# Fitting an antibody to a loop of bacterial glutathione S-transferase

A protein loop poses a mixed chemical problem. Its exposed backbone needs hydrogen-bond partners, its hydrophobic side chains favor burial, and its charges are costly to remove from water. The site on this bacterial glutathione S-transferase combined all three, with leucine and prolines lying close to an aspartate and a lysine.

Target sequence: MAPASDTTLRIEDAVNDLCPWSGKPIVPEALTLYNGAVVGFCDAACRDKFARAVASFEDALRARRVANAGLHQ

Starting antibody Fv: VH: QVQLKESGPGLVQPSQTLSLTCTVSGFSLTSYGVNWVRQATGRGLEWMGGVFRGGFIGYNSALKSRLTITRDTSKSQVFLKMHSLQSEDTATYYCARTSIYSPRYRLAMEAWGQGTTVTVSS VL: DIQMTQSPASLSASLGETVTIECRASEDIGKYLAWYQQKPGKSPQLLIYNAKYLETGVPSRFSGSGSGTQYSLKINSLQSEDVASYFCQHSYMVPWTFGGGTKLELK

Modelled complex:
């Protein structure tokens, strides 16, 4: 199996047709990965808004795990 | 080949609930959206709503308070349930597949069922 | 919601004529516009998607144009089989809406 030299996310592989923020069609320029799946947005601003929200929740989950580990020390 | 077929009661009484089924073949509901469109005799087309990839559901603003669209991807079926029927709901009801194929972004209704006529009798 | 205004509501024309149907959106729809043909007693059929691209099997005498809020469908050299109602529809955002339709008849 040859390694991929460049992996471009494809709109055909997206799990969704419509941007969850705006209800507009997704575009190839605003795709990203989430949990290993291709997800799409209507523009880069909506994609980046999603990425910031994910990062915020990841930070909160990490902080919660640290707090729980401290309780068992 | 791609086919869609609407089924349900032809006659319903006012204030009752309409239940329609769109049975599809030749494509997967996980890869394509399906819309419901209706047309009263001699009148224009009205988009009622649709279910899209990922299970996103959109509704016509005027109908959404009494309309539910669901699907069963394993049975290749999309369902329409609409409450509180009135005579104005007498129409032919169509289901239609949305095209999602690149490169040109065809979010358009490319394949249509034959339609099913629903009469709301007083 | 985006309103689609279609004109004229009805149109009579002779074989061989060129006809134009107009469709105006209440806001910019980014060429996410489709045209449908509905012959008497039949289901609608897609003619044009993304404002200007012909669906497979559609004769080249049909063409679409426009951008922003203003779109047109043109039928060159009208044939008898073109007697139908025509509808524009946007897919720019949910909810989707159709224009009011244009009924085309022969003189």
């Amino acid at each position: 199996m040859a390694p991929a030299s460049d992996t471009t996310l494809r709109i055909e592989d997206a799990v969704n047709d419509l941007c969850p923020w705006s209800g507009k069609p997704i575009v190839p320029e605003a795709l990203t990965l989430y949990n290993g799946a291709v997800v799409g947005f209507c523009d880069a601003a909506c994609r980046d808004k999603f990425a910031r929200a994910v990062a915020s929740f990841e930070d909160a989950l990490r902080a919660r795990r640290v707090a729980n580990a401290g309780l068992h020390q | 080949q791609v086919q869609l077929k609407e089924s349900g009661p032809g006659l319903v009484q006012p204030s009752q609930t309409l239940s329609l089924t769109c049975t599809v073949s030749g494509f997967s509901l996980t890869s394509y959206g399906v819309n419901w469109v209706r047309q009263a005799t001699g009148r224009g087309l009205e988009w009622m709503g649709g279910v899209f990839r990922g299970g996103f559901i959109g509704y016509n603003s005027a109908l959404k308070s009494r309309l539910t669209i669901t699907r069963d991807t394993s049975k290749s079926q999309v369902f329409l349930k609409m409450h509180s029927l009135q005579s104005e709901d007498t129409a032919t009801y169509y289901c239609a597949r949305t095209s999602i194929y690149s490169p040109r972004y065809r979010l358009a209704m490319e394949a249509w069922g034959q339609g099913t006529t629903v009469t709301v009798s007083s | 919601d985006i309103q689609m205004t279609q004109s004229p509501a009805s149109l009579s024309a002779s074989l061989g004529e060129t006809v134009t149907i107009e469709c105006r959106a209440s806001e910019d729809i980014g060429k996410y516009l489709a045209w449908y043909q509905q012959k008497p007693g039949k289901s609608p059929q897609l003619l044009i998607y993304n404002a200007k691209y012909l669906e497979t099997g559609v004769p080249s005498r049909f063409s679409g144009s426009g951008s922003g809020t203003q779109y047109s469908l043109k039928i060159n050299s009208l044939q008898s089989e073109d007697v139908a109602s025509y509808f524009c529809q946007h897919s720019y955002m949910v909810p989707w809406t159709f224009g009011g339709g244009t009924k085309l008849e022969l003189k």

However plausible they seem, all structures and binding effects described here were computed rather than measured. Numbering is sequential along each chain and follows no antibody scheme.

Initially, the heavy-chain CDR-H2 loop met the target around V15 to L18, CDR-H3 reached target I11, P25 and P28, and the light chain covered target G23 to P25. Each round made substitutions in the baseline, the best design up to that point.

## Round 1

Heavy-chain Y105F and L107H with light-chain M93E gave a predicted loss. The original residues had touched target I11 and P28, P25, and K24, respectively. The variant could not be placed reliably, so nothing showed that the new glutamate paired with the target lysine. The baseline stayed.

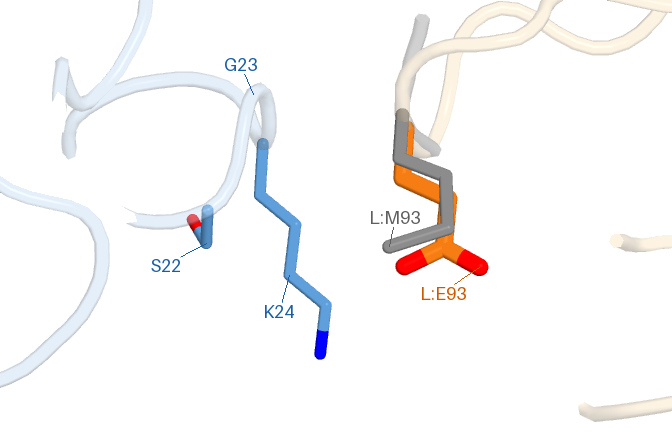
Light-chain M93E is shown near target S22, G23 and K24, with the old side chain gray, the new one orange and target residues blue. Here and below, any dashes link polar atoms that lie close in one sampled model; only those that persist from model to model count as bonds in the text.

## Round 2

Heavy-chain F52I and L107A came out far behind in the prediction. Heavy-chain F52 had rested against target D17 and L18, and heavy-chain L107 against target P25. Shrinking both may have removed useful hydrophobic surface, although no dependable pose was available to confirm this.

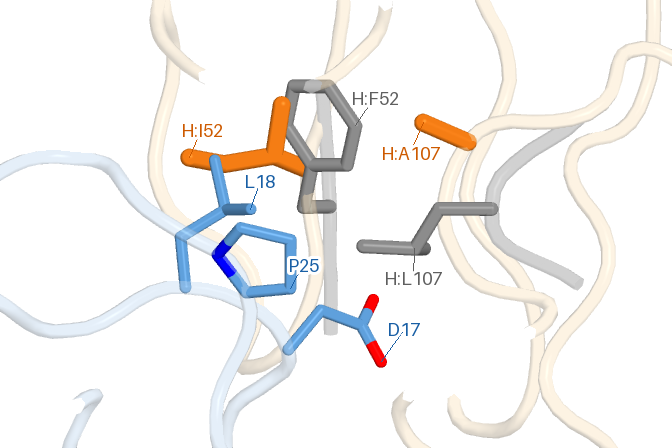
Heavy-chain F52I and L107A are laid onto the earlier pose beside target D17, L18 and P25.

## Round 3

Heavy-chain Y101L and light-chain M93K left the prediction about level. Neither side chain at heavy-chain 101 made steady contact, while neighboring I100 gained contact with target I11. Light-chain K93 lay against target K24 as methionine had, perhaps using its hydrocarbon stem. Neither substitution was kept.

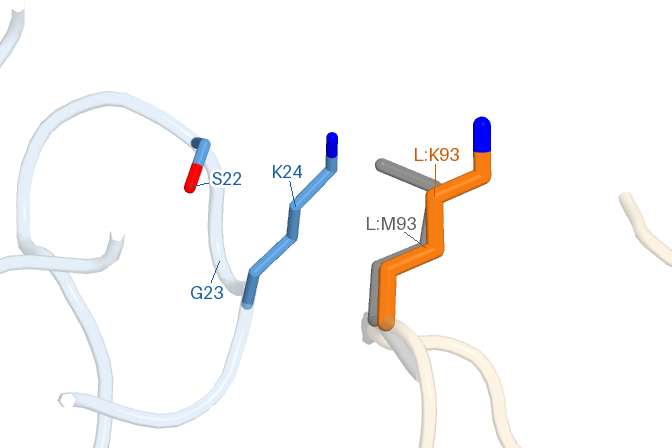
Light-chain M93K appears beside target S22, G23 and K24.

## Round 4

With heavy-chain R53K, F56Y and Y105R, the modelled interaction got stronger, and all three entered the baseline.

Heavy-chain R53 had formed a salt bridge with target D17 and hydrogen bonds to the backbone of target E12, A14 and N16. Lysine lost the salt bridge but kept the A14 bond, touched target V15 and D17, and bonded backbone to backbone with D17. Heavy-chain Y56 extended the ring's reach from target L18 to P20 and G23. Meanwhile, heavy-chain R105 made no steady contact, and heavy-chain F52 lost touch with target D17. The tyrosine's broader coverage may have outweighed these losses, but no substitution was tested alone.

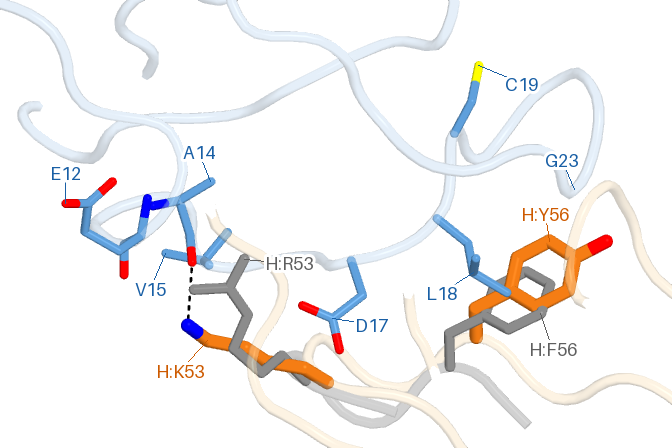
Heavy-chain R53K and F56Y are shown with target residues including A14, V15, D17, L18 and G23.

## Round 5

A predicted loss followed heavy-chain Y56R and Y101M with light-chain Y32R. Heavy-chain R56 still touched target L18, but traded its other packing for hydrogen bonds to the backbone of target C19 and P20. Heavy-chain Y101, which in this baseline reached target I11, P25 and I26, kept only I11 as methionine.

Light-chain R32 left target P25 and merely grazed V27, and the backbone bond between light-chain V94 and target G23 disappeared. The new hydrogen bonds apparently did not repay these losses.

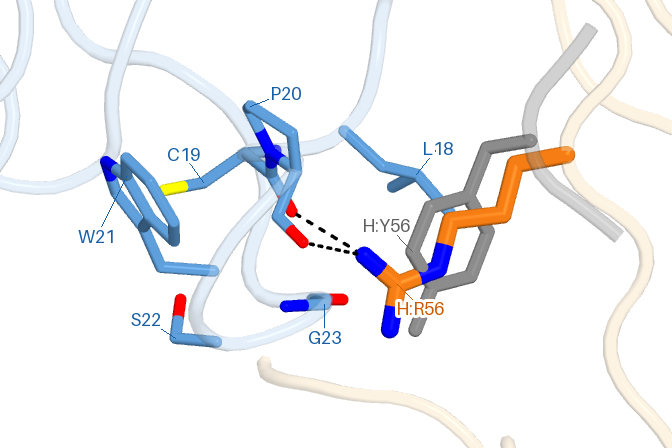
Heavy-chain Y56R is drawn along target L18 to G23.

## Round 6

Heavy-chain Y101D and light-chain Y32F made little difference to the prediction, and the baseline stood. Light-chain F32 preserved the contact with target P25, suggesting that the ring mattered more than the hydroxyl. Heavy-chain D101 lost all steady contacts, while heavy-chain I100 gained packing and a backbone hydrogen bond with target D17, possibly in compensation.

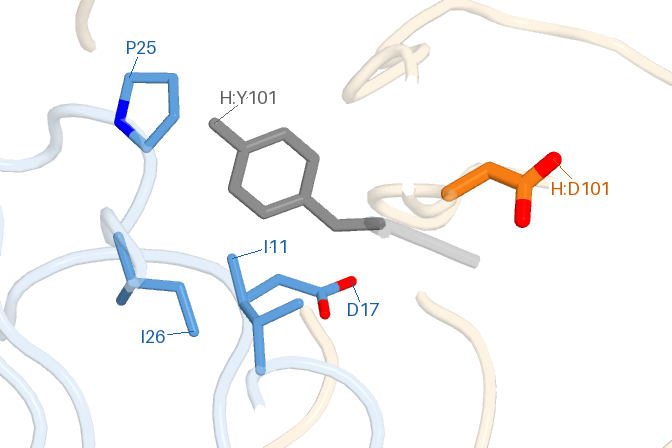
Heavy-chain Y101D appears with target I11, D17, P25 and I26.

## Round 7

Light-chain M93E and V94N produced a large predicted loss. The methionine had lain against target K24, and the valine's backbone had bonded to that of target G23. The variant's placement was uncertain. Glutamate at light-chain 93 had now featured in two losses, a hint that a nearby opposite charge need not make a useful partner.

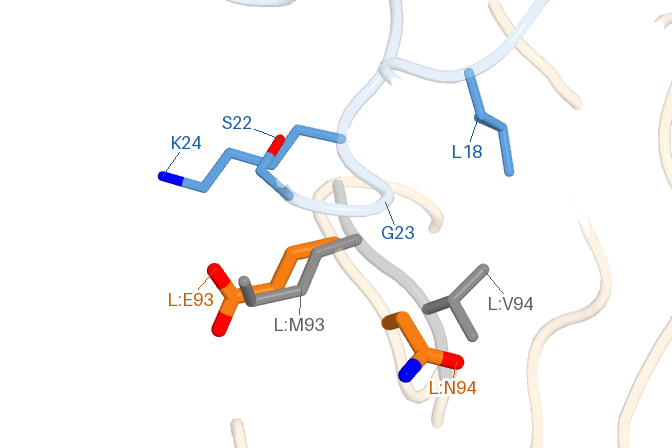
Light-chain M93E and V94N are shown near target L18, S22, G23 and K24.

## Round 8

Heavy-chain T98V and light-chain V94T came out ahead in the prediction and were carried forward. Heavy-chain 98 had no steady target contact before or after, and light-chain T94 retained the backbone bond to target G23. Threonine and valine share a branched shape, so both substitutions changed polarity with little change in bulk. The contacts did not explain the gain.

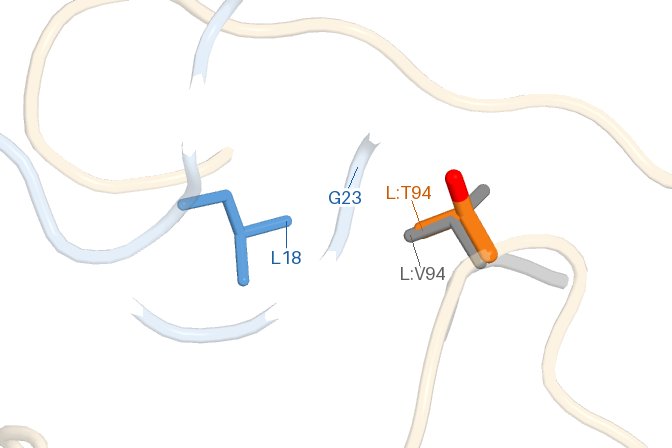
Light-chain V94T is drawn beside target L18 and G23.

## Round 9

The modelled interaction became much weaker with heavy-chain L107G and light-chain Y92T. The leucine had covered target P25 and the tyrosine target K24. No trustworthy pose emerged, but these much smaller replacements plausibly left two adjacent target residues poorly covered.

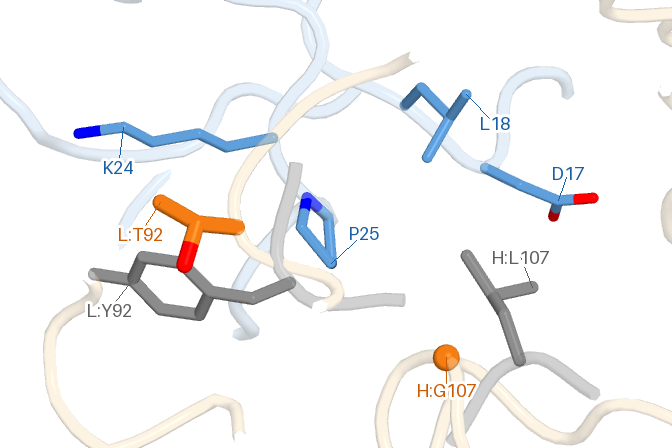
Light-chain Y92T and heavy-chain L107G appear with target D17, L18, K24 and P25.

## Round 10

Heavy-chain K53D and light-chain T94H fell far behind in the prediction. The lysine had sat against target V15 and D17, and the threonine had bonded to target G23. Aspartate could have repelled D17, and histidine could have crowded the backbone bond. Both explanations remained tentative because the variant could not be positioned with confidence.

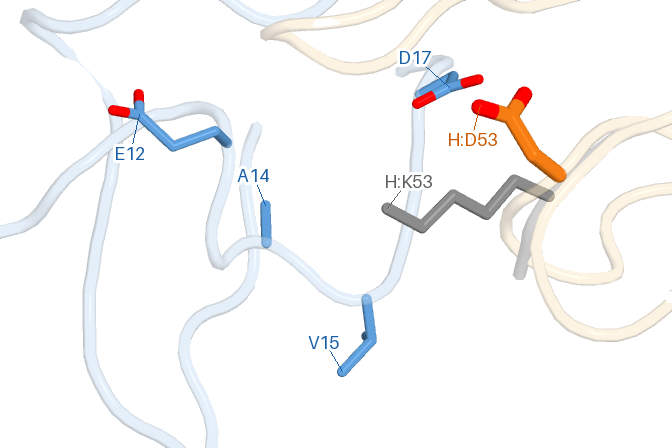
Heavy-chain K53D is laid onto the earlier pose near target E12, A14, V15 and D17.

## Round 11

Heavy-chain Y56M and L107Y with light-chain S91I brought a large predicted loss. Heavy-chain M56 reached target L18 and P20 but no longer G23. Heavy-chain Y107 still met target P25, which light-chain 91 continued only to brush. Heavy-chain K53 gained a backbone hydrogen bond to target D17, but light-chain T94 lost its bond to target G23. Loosening around that glycine may have been the cost.

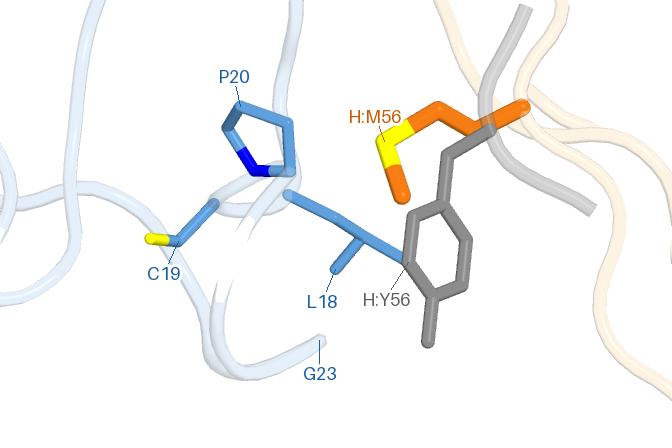
Heavy-chain Y56M is shown with target L18, C19, P20 and G23.

## Round 12

Heavy-chain G54Y and Y56M greatly weakened the modelled interaction. The glycine had bonded backbone to backbone with target V15, a close approach that may leave little room for a ring. The variant had no reliable pose, and removing the tyrosine that spanned target L18, P20 and G23 could also have contributed.

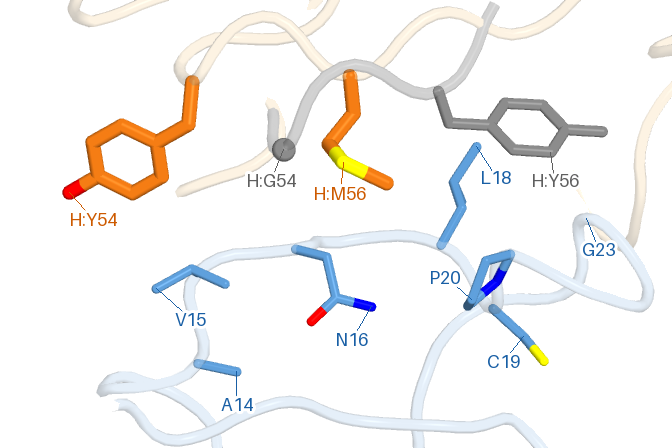
Heavy-chain G54Y and Y56M appear near target residues including V15, L18, P20 and G23.

## Round 13

Heavy-chain Y101L and E110D yielded a predicted gain and joined the baseline. Neither position held a steady target contact in the preceding baseline or the variant, but heavy-chain L107 moved from target P25 to L18. An indirect adjustment of CDR-H3 was therefore plausible. Y101L had also been part of the neutral pair in round 3, but the different background prevented crediting E110D alone.

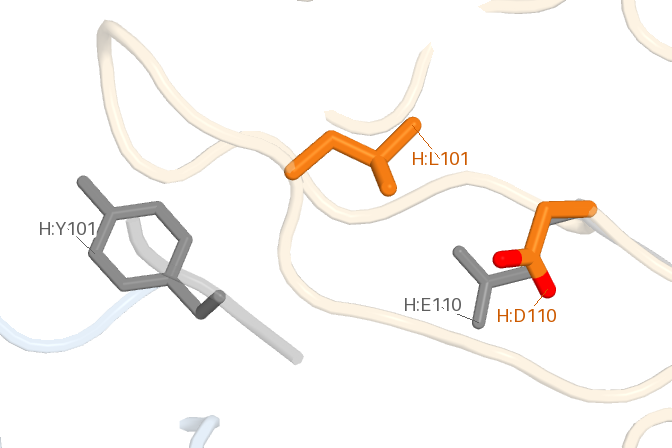
Heavy-chain Y101L and E110D are shown with the old binder laid onto the new pose and no target residue close enough to draw.

## Round 14

Heavy-chain K53V and light-chain T94L came out far behind in the prediction. The pose shifted, with heavy-chain V53 meeting target N16 and D17, and light-chain L94 exchanging the backbone bond to target G23 for contact with L18. Heavy-chain F52 and L101 gained contacts, but heavy-chain L107 lost target D17 and L18. The new packing seemed a poor replacement for the earlier alignment.

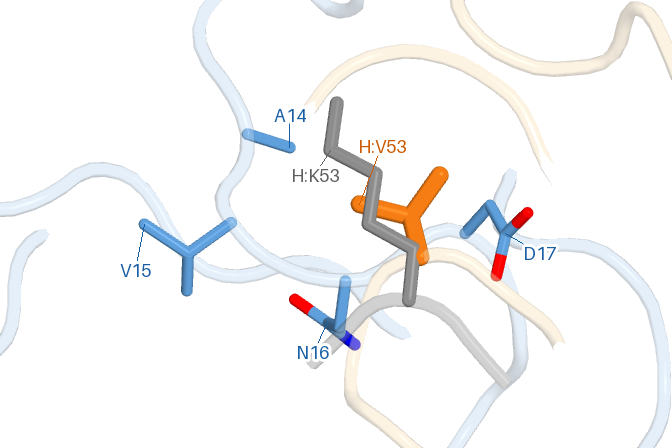
Heavy-chain K53V is drawn beside target A14 to D17.

## Round 15

The modelled interaction weakened with heavy-chain K53Y and R105Y plus light-chain S91G. Heavy-chain Y53 lay along target V15 to D17. Heavy-chain 105, by now touching target I11, moved to P25 and the I26 backbone, while light-chain G91 made no steady contact.

Heavy-chain I100 and L101 gained contacts, but L107 in the same loop again lost target D17 and L18. Heavy-chain G54 switched its hydrogen bond from target V15 to D17. Disturbed backbone pairing may have offset the additions.

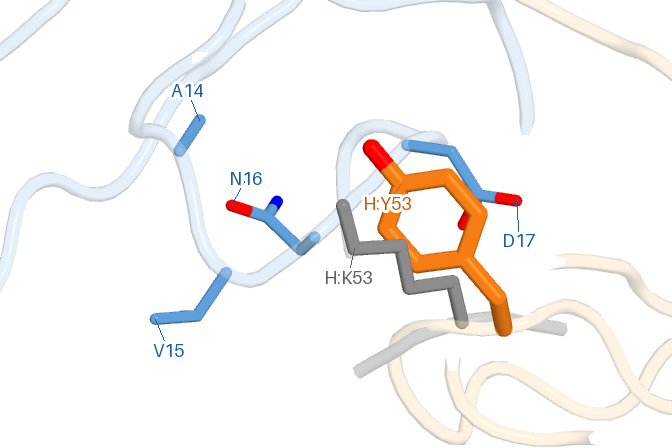
Heavy-chain K53Y appears alongside target A14 to D17.

## Round 16

Heavy-chain Y56R with light-chain S91G and Y92L gave a large predicted loss. Heavy-chain R56 kept only target L18, and light-chain 91 remained marginal. Light-chain L92, lacking tyrosine's ring and hydroxyl, lost the hydrogen bond to target K24 and only skimmed that region. Heavy-chain L107 also lost target L18. An added backbone bond from heavy-chain K53 to target D17 apparently could not compensate.

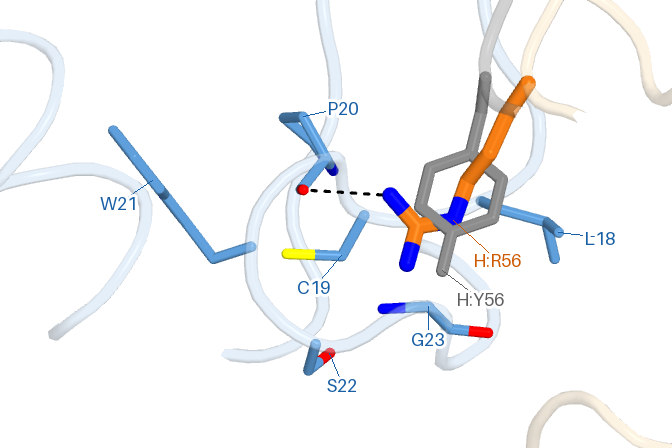
Heavy-chain Y56R is shown next to target L18 to G23.

## Round 17

Heavy-chain Y56D and light-chain S91D left the modelled interaction far weaker. The tyrosine had covered target L18, P20 and G23, and the serine had just reached target P25. Placing charges beside these nonpolar surfaces was probably unfavorable, though the variant's pose was too uncertain to tell.

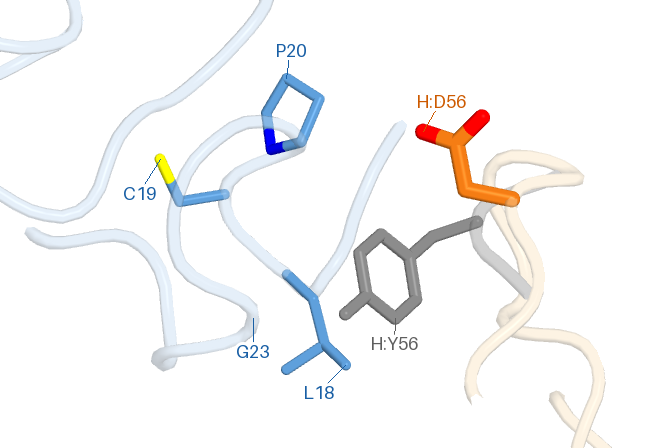
Heavy-chain Y56D is laid onto the earlier pose beside target L18, C19, P20 and G23.

## The resulting design

The best design was the baseline set in round 13. It carried heavy-chain R53K, F56Y, T98V, Y101L, Y105R and E110D with light-chain V94T. It came out far ahead of the start in the prediction, with moderate confidence in its interface.

Final sequence: VH: QVQLKESGPGLVQPSQTLSLTCTVSGFSLTSYGVNWVRQATGRGLEWMGGVFKGGYIGYNSALKSRLTITRDTSKSQVFLKMHSLQSEDTATYYCARVSILSPRRRLAMDAWGQGTTVTVSS VL: DIQMTQSPASLSASLGETVTIECRASEDIGKYLAWYQQKPGKSPQLLIYNAKYLETGVPSRFSGSGSGTQYSLKINSLQSEDVASYFCQHSYMTPWTFGGGTKLELK

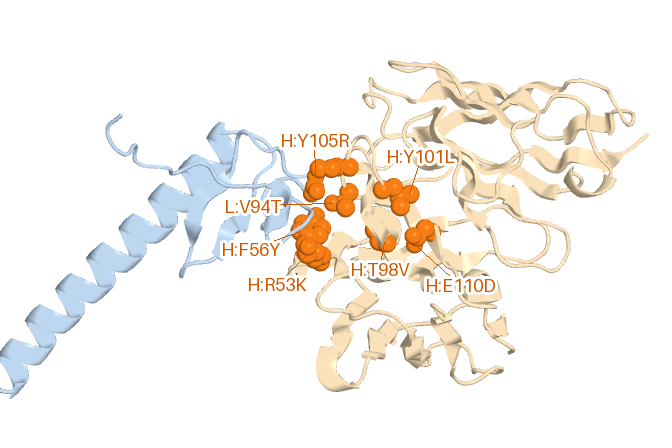
The final complex shows the target in pale blue, the binder in pale orange and side chains that differ from the start as orange spheres.

## What this target wants from a binder

The predictions favored backbone pairing at both ends of the target loop, joining heavy-chain K53 and G54 to target D17 and V15, and light-chain T94 to target G23. The preferred residues were long and positive at heavy-chain 53, glycine at heavy-chain 54, and small and branched at light-chain 94.

Around these anchors, they favored aromatic and hydrophobic cover. Heavy-chain F52, Y56 and L107 surrounded target L18, with the tyrosine extending to P20 and G23. Light-chain Y92 and M93 met target K24, and a ring at light-chain 32 met target P25. Heavy-chain 101 was more tolerant.

Because substitutions came in groups, each preference remained an inference. Within that limit, the predictions argued against replacing heavy-chain Y56 or L107, removing the ring at light-chain 92, enlarging light-chain 94, or placing acids at heavy-chain 53 and 56 or light-chain 91 and 93.